Mutating a nanobody against a thioredoxin family protein

The target is a thioredoxin family protein from Chitinophagaceae, possibly just one domain of it: MPKQITTEEFQTKVTESKFLCVVKFKTKWSGASQIVEPFYKELSITYRGVANFFIVDTEHDNSLAERFGIMELPTILLFKKGTVVDHTIGLTSKQLLIEKIEHALFDNTDEKTN

The starting nanobody, numbered sequentially along its chain: EVQLQASGGGLVQAGGSLRLSCAASRSIASVAYVGWYRQAPGKQRELVASINSEGITYYPDSVKGRFAISRDNAENTVYLQMNSLKPEDTAVYYCNTYDSDQNPFWGQGTQVTVSS

Predicted structure:
């Protein structure tokens, strides 16, 4: 199950994580969020042990959304080693999110620095 | 440092079935995730089935209802049963896992060729 996290938890749970972190920014009432939520939960179980899934609720604290320049909800950010490596904006599909997760898991930017 | 080796590929006519095996060099009971992937020439590698340590499976829509993954911890093997095969299923199939630092452990692939 995805864990809802606060701005205060973000540093330790996401920024300092060694794992790929998938972070969904949402507000409480959105049709796009209703479509995304069921497969977001499913994928959090599918990738248990490989990627961590989080939810940031922006309704009462918008500071993280402002920090990352998020203009539309829901938005999903993929973090690897503390940096954003991919994203989706608005309505997305389960298949597209899986493709982005798989690409992030395989992409090794350290191998490209030479 | 689990090494995985895929086997069981071959040539099959459309509509046919194959069962692939992914044999582990060590116990798979502690492995959190095993994925089956395929890669056709000139294509990106794609996930076609996964199973986590709790036995929960995933399939993309392109193979759902046709492919089935299973884990046999006693035999240290993960299987992929492929039914109703189509020419677009032609690819090299791999199995993979990740260690605690997200390093993949790819095995050798096994070729599956589906003729029309």
């Amino acid at each position: 199950m995805p864990k809802q996290i606060t701005t205060e938890e973000f540093q330790t749970k996401v920024t300092e994580s060694k794992f790929l972190c998938v972070v969904k920014f949402k507000t409480k009432w959105s049709g796009a969020s209703q479509i995304v939520e069921p497969f977001y939960k499913e994928l959090s179980i599918t990738y248990r042990g490989v990627a961590n899934f989080f939810i940031v609720d922006t309704e009462h604290d918008n500071s993280l959304a402002e920090r990352f320049g998020i203009m539309e909800l829901p938005t999903i950010l993929l973090f690897k080693k503390g940096t954003v490596v991919d994203h989706t904006i608005g309505l997305t599909s389960k298949q597209l999110l899986i493709e982005k997760i798989e690409h992030a898991l395989f992409d090794n930017t350290d191998e490209k620095t030479n | 440092e689990v090494q995985l080796q895929a086997s069981g590929g071959g040539l099959v006519q459309a509509g046919g079935s194959l069962r692939l095996s992914c044999a582990a060099s060590r116990s798979i009971a502690s492995v959190a995730y095993v994925g089956w992937y395929r890669q056709a020439p000139g294509k990106q590698r794609e996930l076609v089935a996964s199973i986590n340590s709790e036995g929960i499976t995933y399939y993309p829509d392109s193979v759902k209802g046709r492919f089935a993954i299973s884990r046999d911890n006693a035999e240290n093997t993960v299987y992929l049963q492929m039914n109703s095969l189509k020419p677009e299923d032609t690819a090299v199939y791999y199995c993979n896992t990740y260690d605690s630092d997200q390093n993949p452990f790819w095995g050798q692939g096994t070729q599956v060729t589906v003729s029309s």

All structures and binding outcomes here are computer predictions, and none has been measured in the lab.

1. The Y58V mutant is predicted to bind the target worse than the template, meaning the best design so far, which for now is the starting nanobody. In CDR2, Y58 lies against the target's helical residues T46 and I98. With valine there, the model cannot place the binder reliably. A plausible reading is that this particular template depends on the reach of the tyrosine ring.

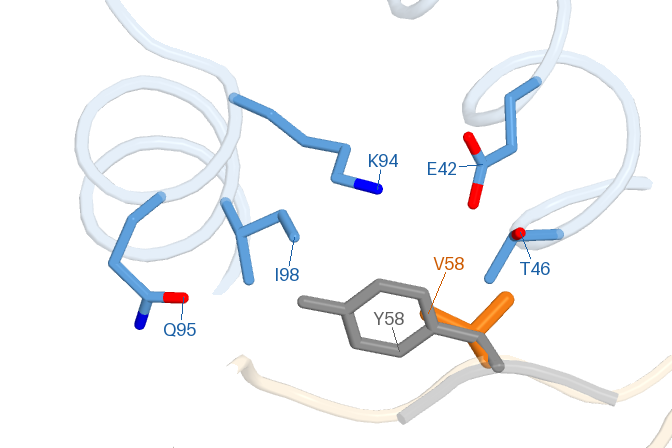
Y58V overlaid on the template's pose near target T46 and I98, with the old side chain in gray, the new one in orange and target residues in blue. Dashes in these pictures mark polar contacts in a single prediction; the discussion ignores those that don't recur across predictions.

2. Given Q102Y in CDR3, predicted binding drops. The binder's Q102 rests on target F19 and hydrogen bonds to the backbone of target L20 and V50. The mutant has no dependable docked structure. Glutamine offers a donor and an acceptor on a slim, flexible arm, and a bulky ring probably cannot meet the target's backbone in the same way.

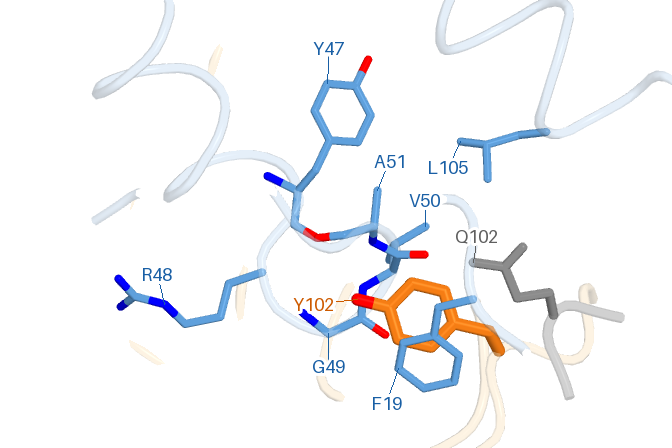
Q102Y overlaid on the template's pose, with target F19, G49 and V50.

3. Under E54Y, computed affinity for the target goes down. E54 in CDR2 forms a salt bridge with R48 on a target loop, and after the swap the model settles on no convincing arrangement. Tyrosine can stack against arginine in principle, but it is uncharged, so losing the charge pair is the likely cost.

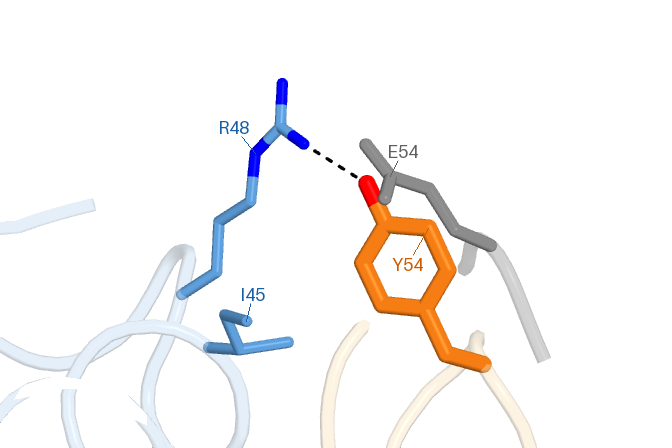
E54Y beside target I45 and R48.

4. Y98L seems to help predicted binding a great deal. In CDR3, Y98 contacts target V50 and F106, and leucine keeps both while also reaching L105. Other binder residues join in: Y33 and N96 now lean on target F106, and framework R45 forms a salt bridge with target D107, although Q102 gives up its hydrogen bond to target L20. My inference is that a branched aliphatic side chain fits this hydrophobic patch better than a flat ring and lets its neighbors close in. This mutant becomes the template.

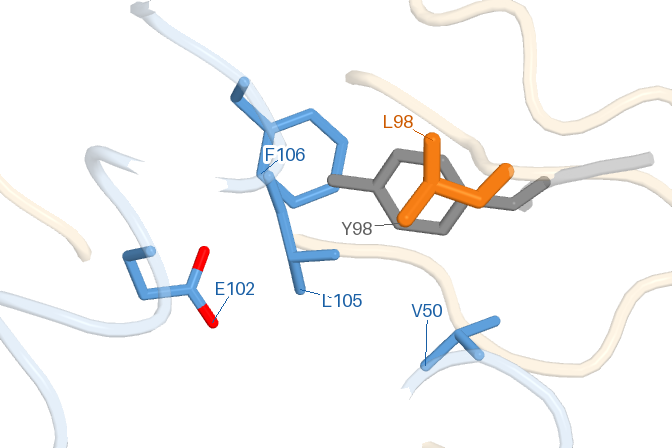
Y98L among target V50, L105 and F106.

5. So here's the deal with Y58V plus S100E: the mutant is predicted to bind the target better. In this template Y58 packs only against target I98, and valine does that too, which may be why it is now tolerated. S100 in CDR3 has no lasting contact, whereas E100 makes a backbone hydrogen bond to target K18. The binder's I56 picks up target T46, while Y33 leaves target V50 and W106 loses a hydrogen bond to the backbone of target F106. Neither mutation is tested alone on this template, so the credit goes to the pair, and both are carried forward.

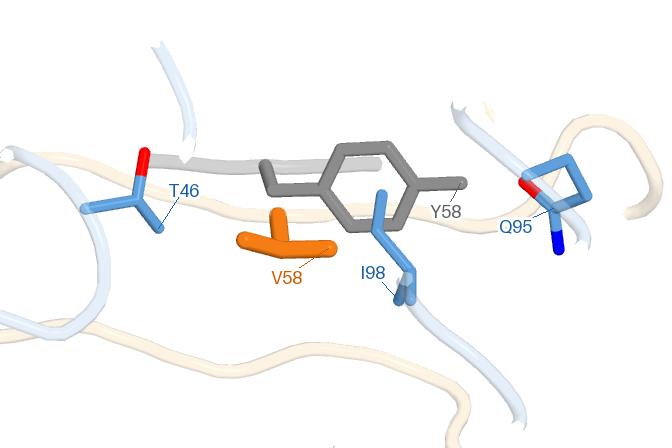
Y58V near target T46, Q95 and I98.

6. D101P in the binder likely makes it a far poorer binder than the template. D101 in CDR3 forms a salt bridge with target K18, and the proline mutant cannot be docked with any certainty. Proline removes the charge, but it also removes a backbone NH and restricts the chain right between the binder's E100 and Q102, both of which touch the target. A distorted loop may matter more than the missing salt bridge.

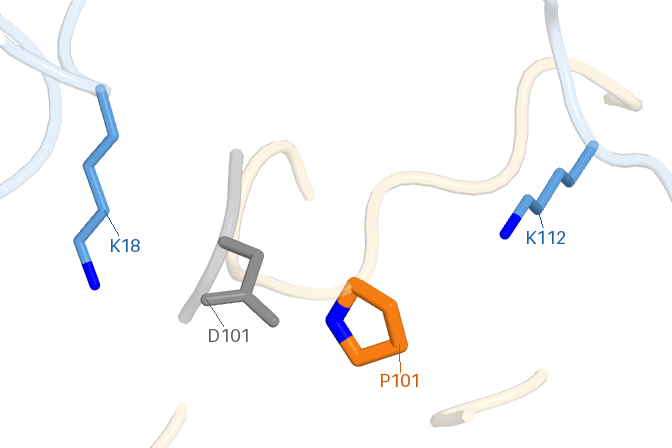
D101P overlaid on the template's pose, with target K18 and K112.

7. Against this target, the Q102L mutant is modelled as a much weaker binder than the template. By now the binder's Q102 has packing against target F19 as its only steady contact, which sounds like a job leucine could do. Yet no trustworthy complex emerges. Since tyrosine also fares badly here, the amide or the slender shape of glutamine seems to matter in a way that the F19 contact doesn't capture.

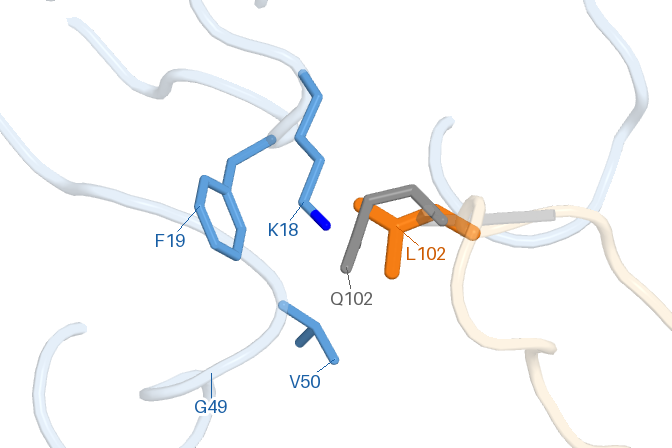
Q102L near target K18, F19, G49 and V50.

8. With N52Q in CDR2, binding is expected to drop. N52 hydrogen bonds to the backbone of target T46, whereas glutamine only grazes target T46, Y47 and V50. The binder's I56 gains a contact with target I45, but A32 comes off target G49. The amide is the same, so length is the probable issue: an extra methylene would carry it past its backbone partner.

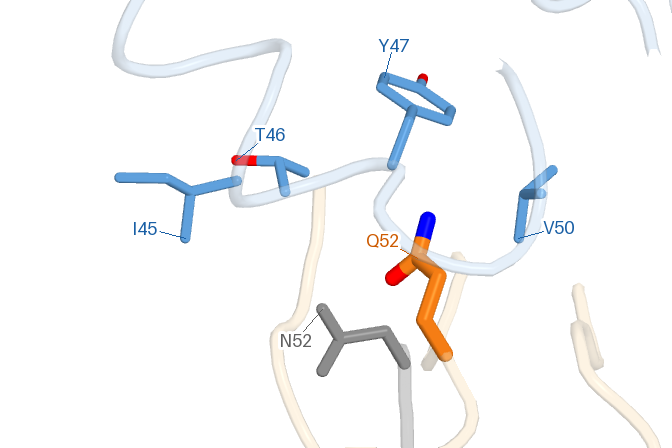
N52Q next to target I45, T46, Y47 and V50.

9. Under T97S and L98F together, predicted affinity falls sharply. Both sit in CDR3. Serine brushes target F106 just as threonine does, and phenylalanine touches the same target residues as leucine: V50, L105 and F106. The contacts therefore don't explain the loss. A poorly fitting ring at binder position 98 would agree with the gain from Y98L, but T97S could be responsible as well.

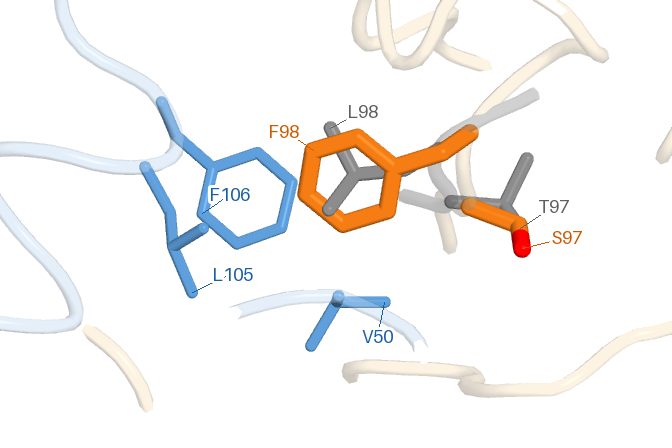
T97S and L98F with target V50, L105 and F106.

10. S50G combined with L98F seems to hurt computed binding badly. The binder's S50, in CDR2, only just reaches target E102, while L98 sits in the target's V50, L105 and F106 patch. The model finds no reliable placement for the mutant. L98F appears in both this mutant and the previous one, which makes it a suspect, but it is never tested alone, and glycine could loosen the CDR2 strand.

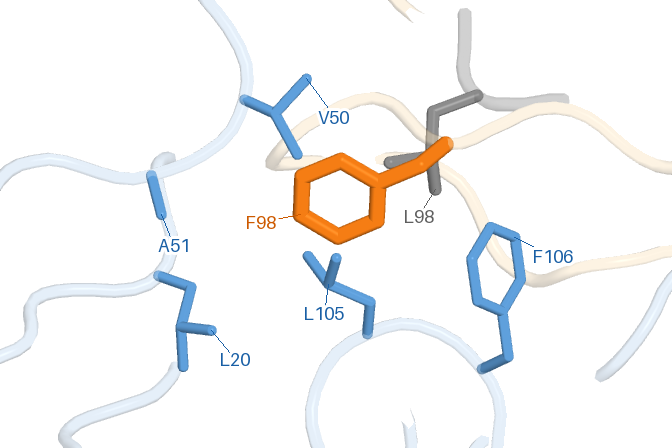
L98F overlaid on the template's pose, with target V50, L105 and F106.

11. As for Q102V with F105Q, this mutant is predicted to bind far worse. In the template's CDR3, Q102 lies on target F19, and F105 has no persistent target contact. The mutant's binding position is left unresolved. Valine is short and nonpolar, so the result fits the apparent preference for glutamine at binder position 102. However, F105 may support the loop from within, and the two effects can't be separated.

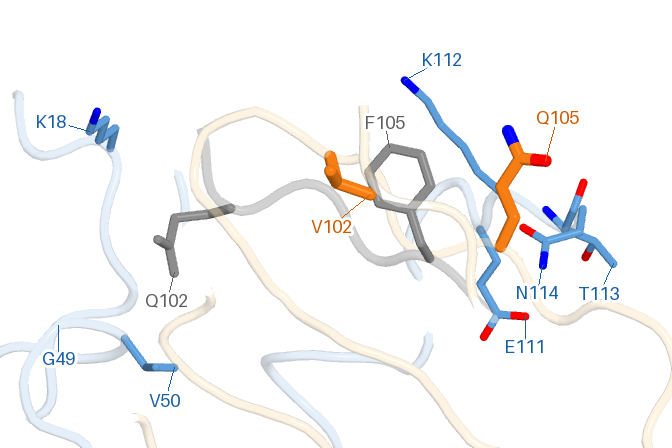
Q102V and F105Q overlaid on the template's pose, with target K18, G49, V50 and K112.

12. N52G and I56V, both in CDR2, likely give a much poorer binder than the template. Glycine has no side chain to replace the hydrogen bond from N52 to the backbone of target T46, and it makes no stable contact. V56 still rests on target T46, as isoleucine does. The missing hydrogen bond is the more obvious explanation and agrees with N52Q, though the smaller valine may contribute.

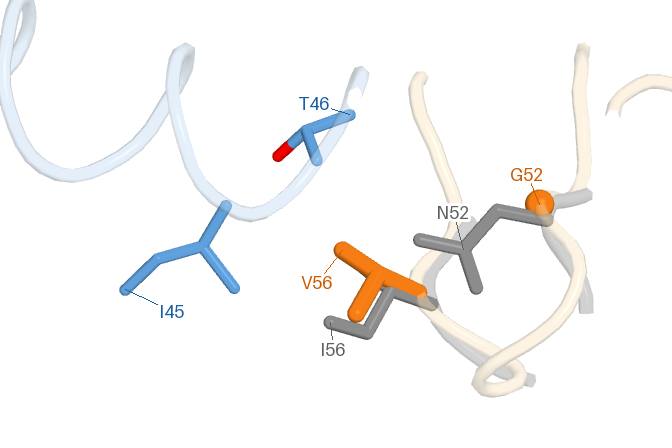
N52G and I56V beside target I45 and T46.

13. The Y59D mutant is predicted to be a better binder than the template. Neither tyrosine nor aspartate at this CDR2 position keeps in contact with the target. Elsewhere, the binder's Y37 stops packing on target F106 and D101 loses its salt bridge to target K18, so that bridge is apparently dispensable. The contacts don't account for the gain, which may come indirectly through the binder's shape or charge. Y59D joins the template.

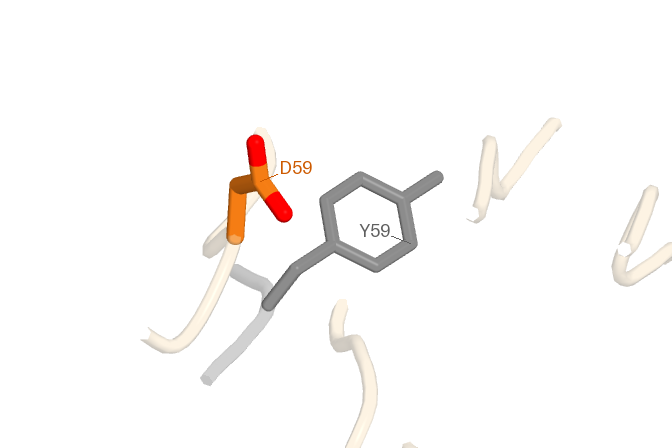
Y59D, with no target residue near enough to be drawn.

14. Given E100W and P104Y in CDR3, modelled binding drops steeply. W100 packs against target G49 in place of the backbone hydrogen bond from E100 to target K18, while Y104 contacts target F106 just as proline does. The changes spread: the binder's V58 moves from target I98 to T46, I56 leaves target T46, A32 leaves target G49, and Y33 gains target V50. Adding large rings and removing a loop-stiffening proline may shift the whole binder, but neither mutation can be singled out.

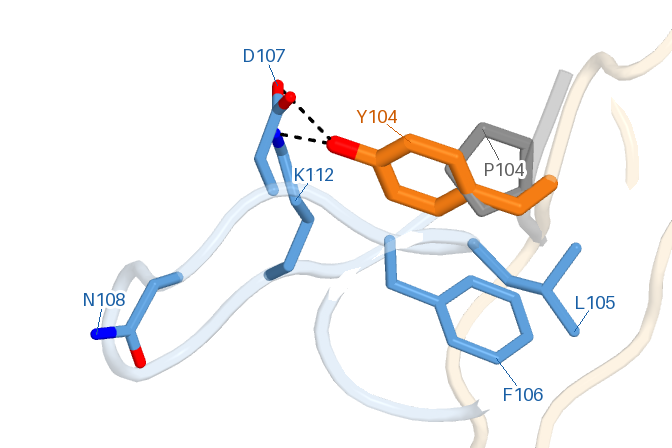
P104Y near target L105, F106 and N108.

15. Under T97V, expected affinity goes down a long way. Threonine and valine are nearly the same shape, and either one only skims target F106. Even so, the binder's L98 loses target V50, Y33 trades target Y47 for V50, and Y37 regains target F106. The threonine hydroxyl may help set the base of CDR3 so that L98 is aimed properly. Serine keeps a hydroxyl, but it appears only alongside L98F, so it can't settle the point.

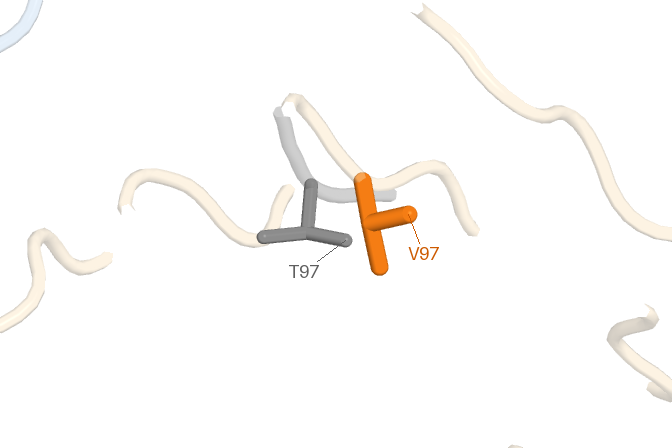
T97V, with no target residue within drawing range.

16. Y33M with E54W seems to hurt predicted binding severely. In CDR1, Y33 packs against target Y47, E102 and F106 and hydrogen bonds to E102. Methionine keeps Y47 and F106 and adds V50, but loses E102 altogether. W54 lies against target R48 and G49 instead of forming the salt bridge. The binder's P104 also gains target N108, while W106 comes off target F106. Both mutations exchange a polar interaction for nonpolar packing, apparently a poor trade, though their shares are unknown.

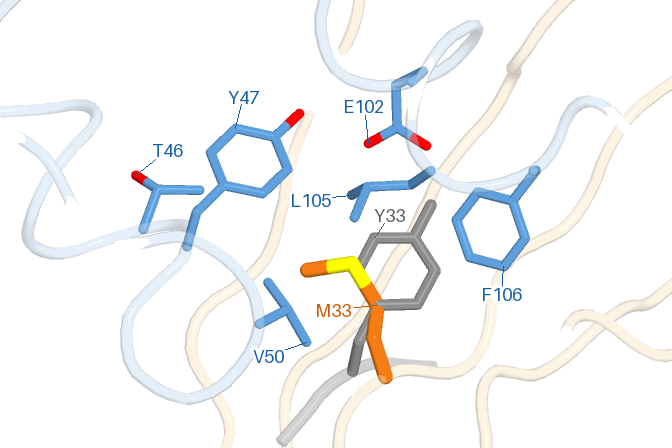
Y33M among target Y47, V50, E102 and F106.

The best design overall is the template from mutant 13, carrying Y58V, Y59D, Y98L and S100E. It is predicted to bind far better than the starting nanobody, and its interface is modelled with confidence.

Its sequence: EVQLQASGGGLVQAGGSLRLSCAASRSIASVAYVGWYRQAPGKQRELVASINSEGITVDPDSVKGRFAISRDNAENTVYLQMNSLKPEDTAVYYCNTLDEDQNPFWGQGTQVTVSS

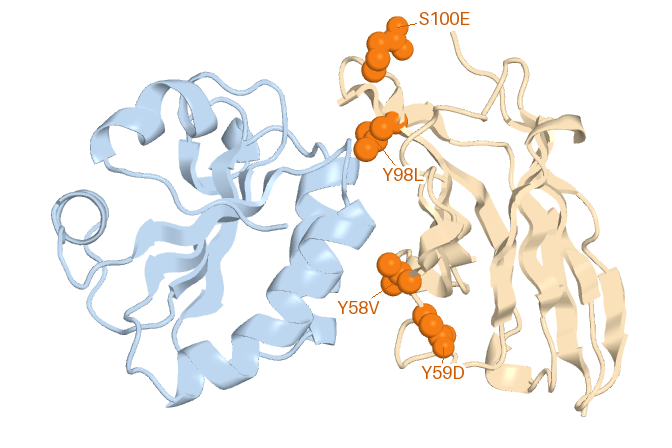
The whole final complex, with the target in pale blue, the binder in pale orange and the side chains that differ from the start as orange spheres.

So what does this target want? The predictions favor a branched aliphatic side chain, leucine, at binder position 98, against the target's hydrophobic V50, L105 and F106. The binder's Y33, N96, P104 and W106 also gather around target F106. Nearby, target E102 takes hydrogen bonds from the tyrosines at binder positions 33 and 37, and framework L47 packs against it.

Around that core, the predictions favor well-matched polar residues in the binder: a short amide at 52 for the backbone of target I45 and T46, an acid at 54 for target R48, and glutamine at 102 against target F19. Modest aliphatic side chains at 56 and 58 cover target T46 and I98, although V58 is favored only in the company of L98 and E100, whose backbone bonds to target K18. Threonine at 97 and aspartate at 59 are preferred despite little or no direct contact.

The predictions argue against aromatics at binder position 54, hydrophobic replacements at 102, a longer amide at 52, proline at 101 and valine at 97. Aromatics at 98 also look unfavorable, though the evidence against phenylalanine comes only from double mutants.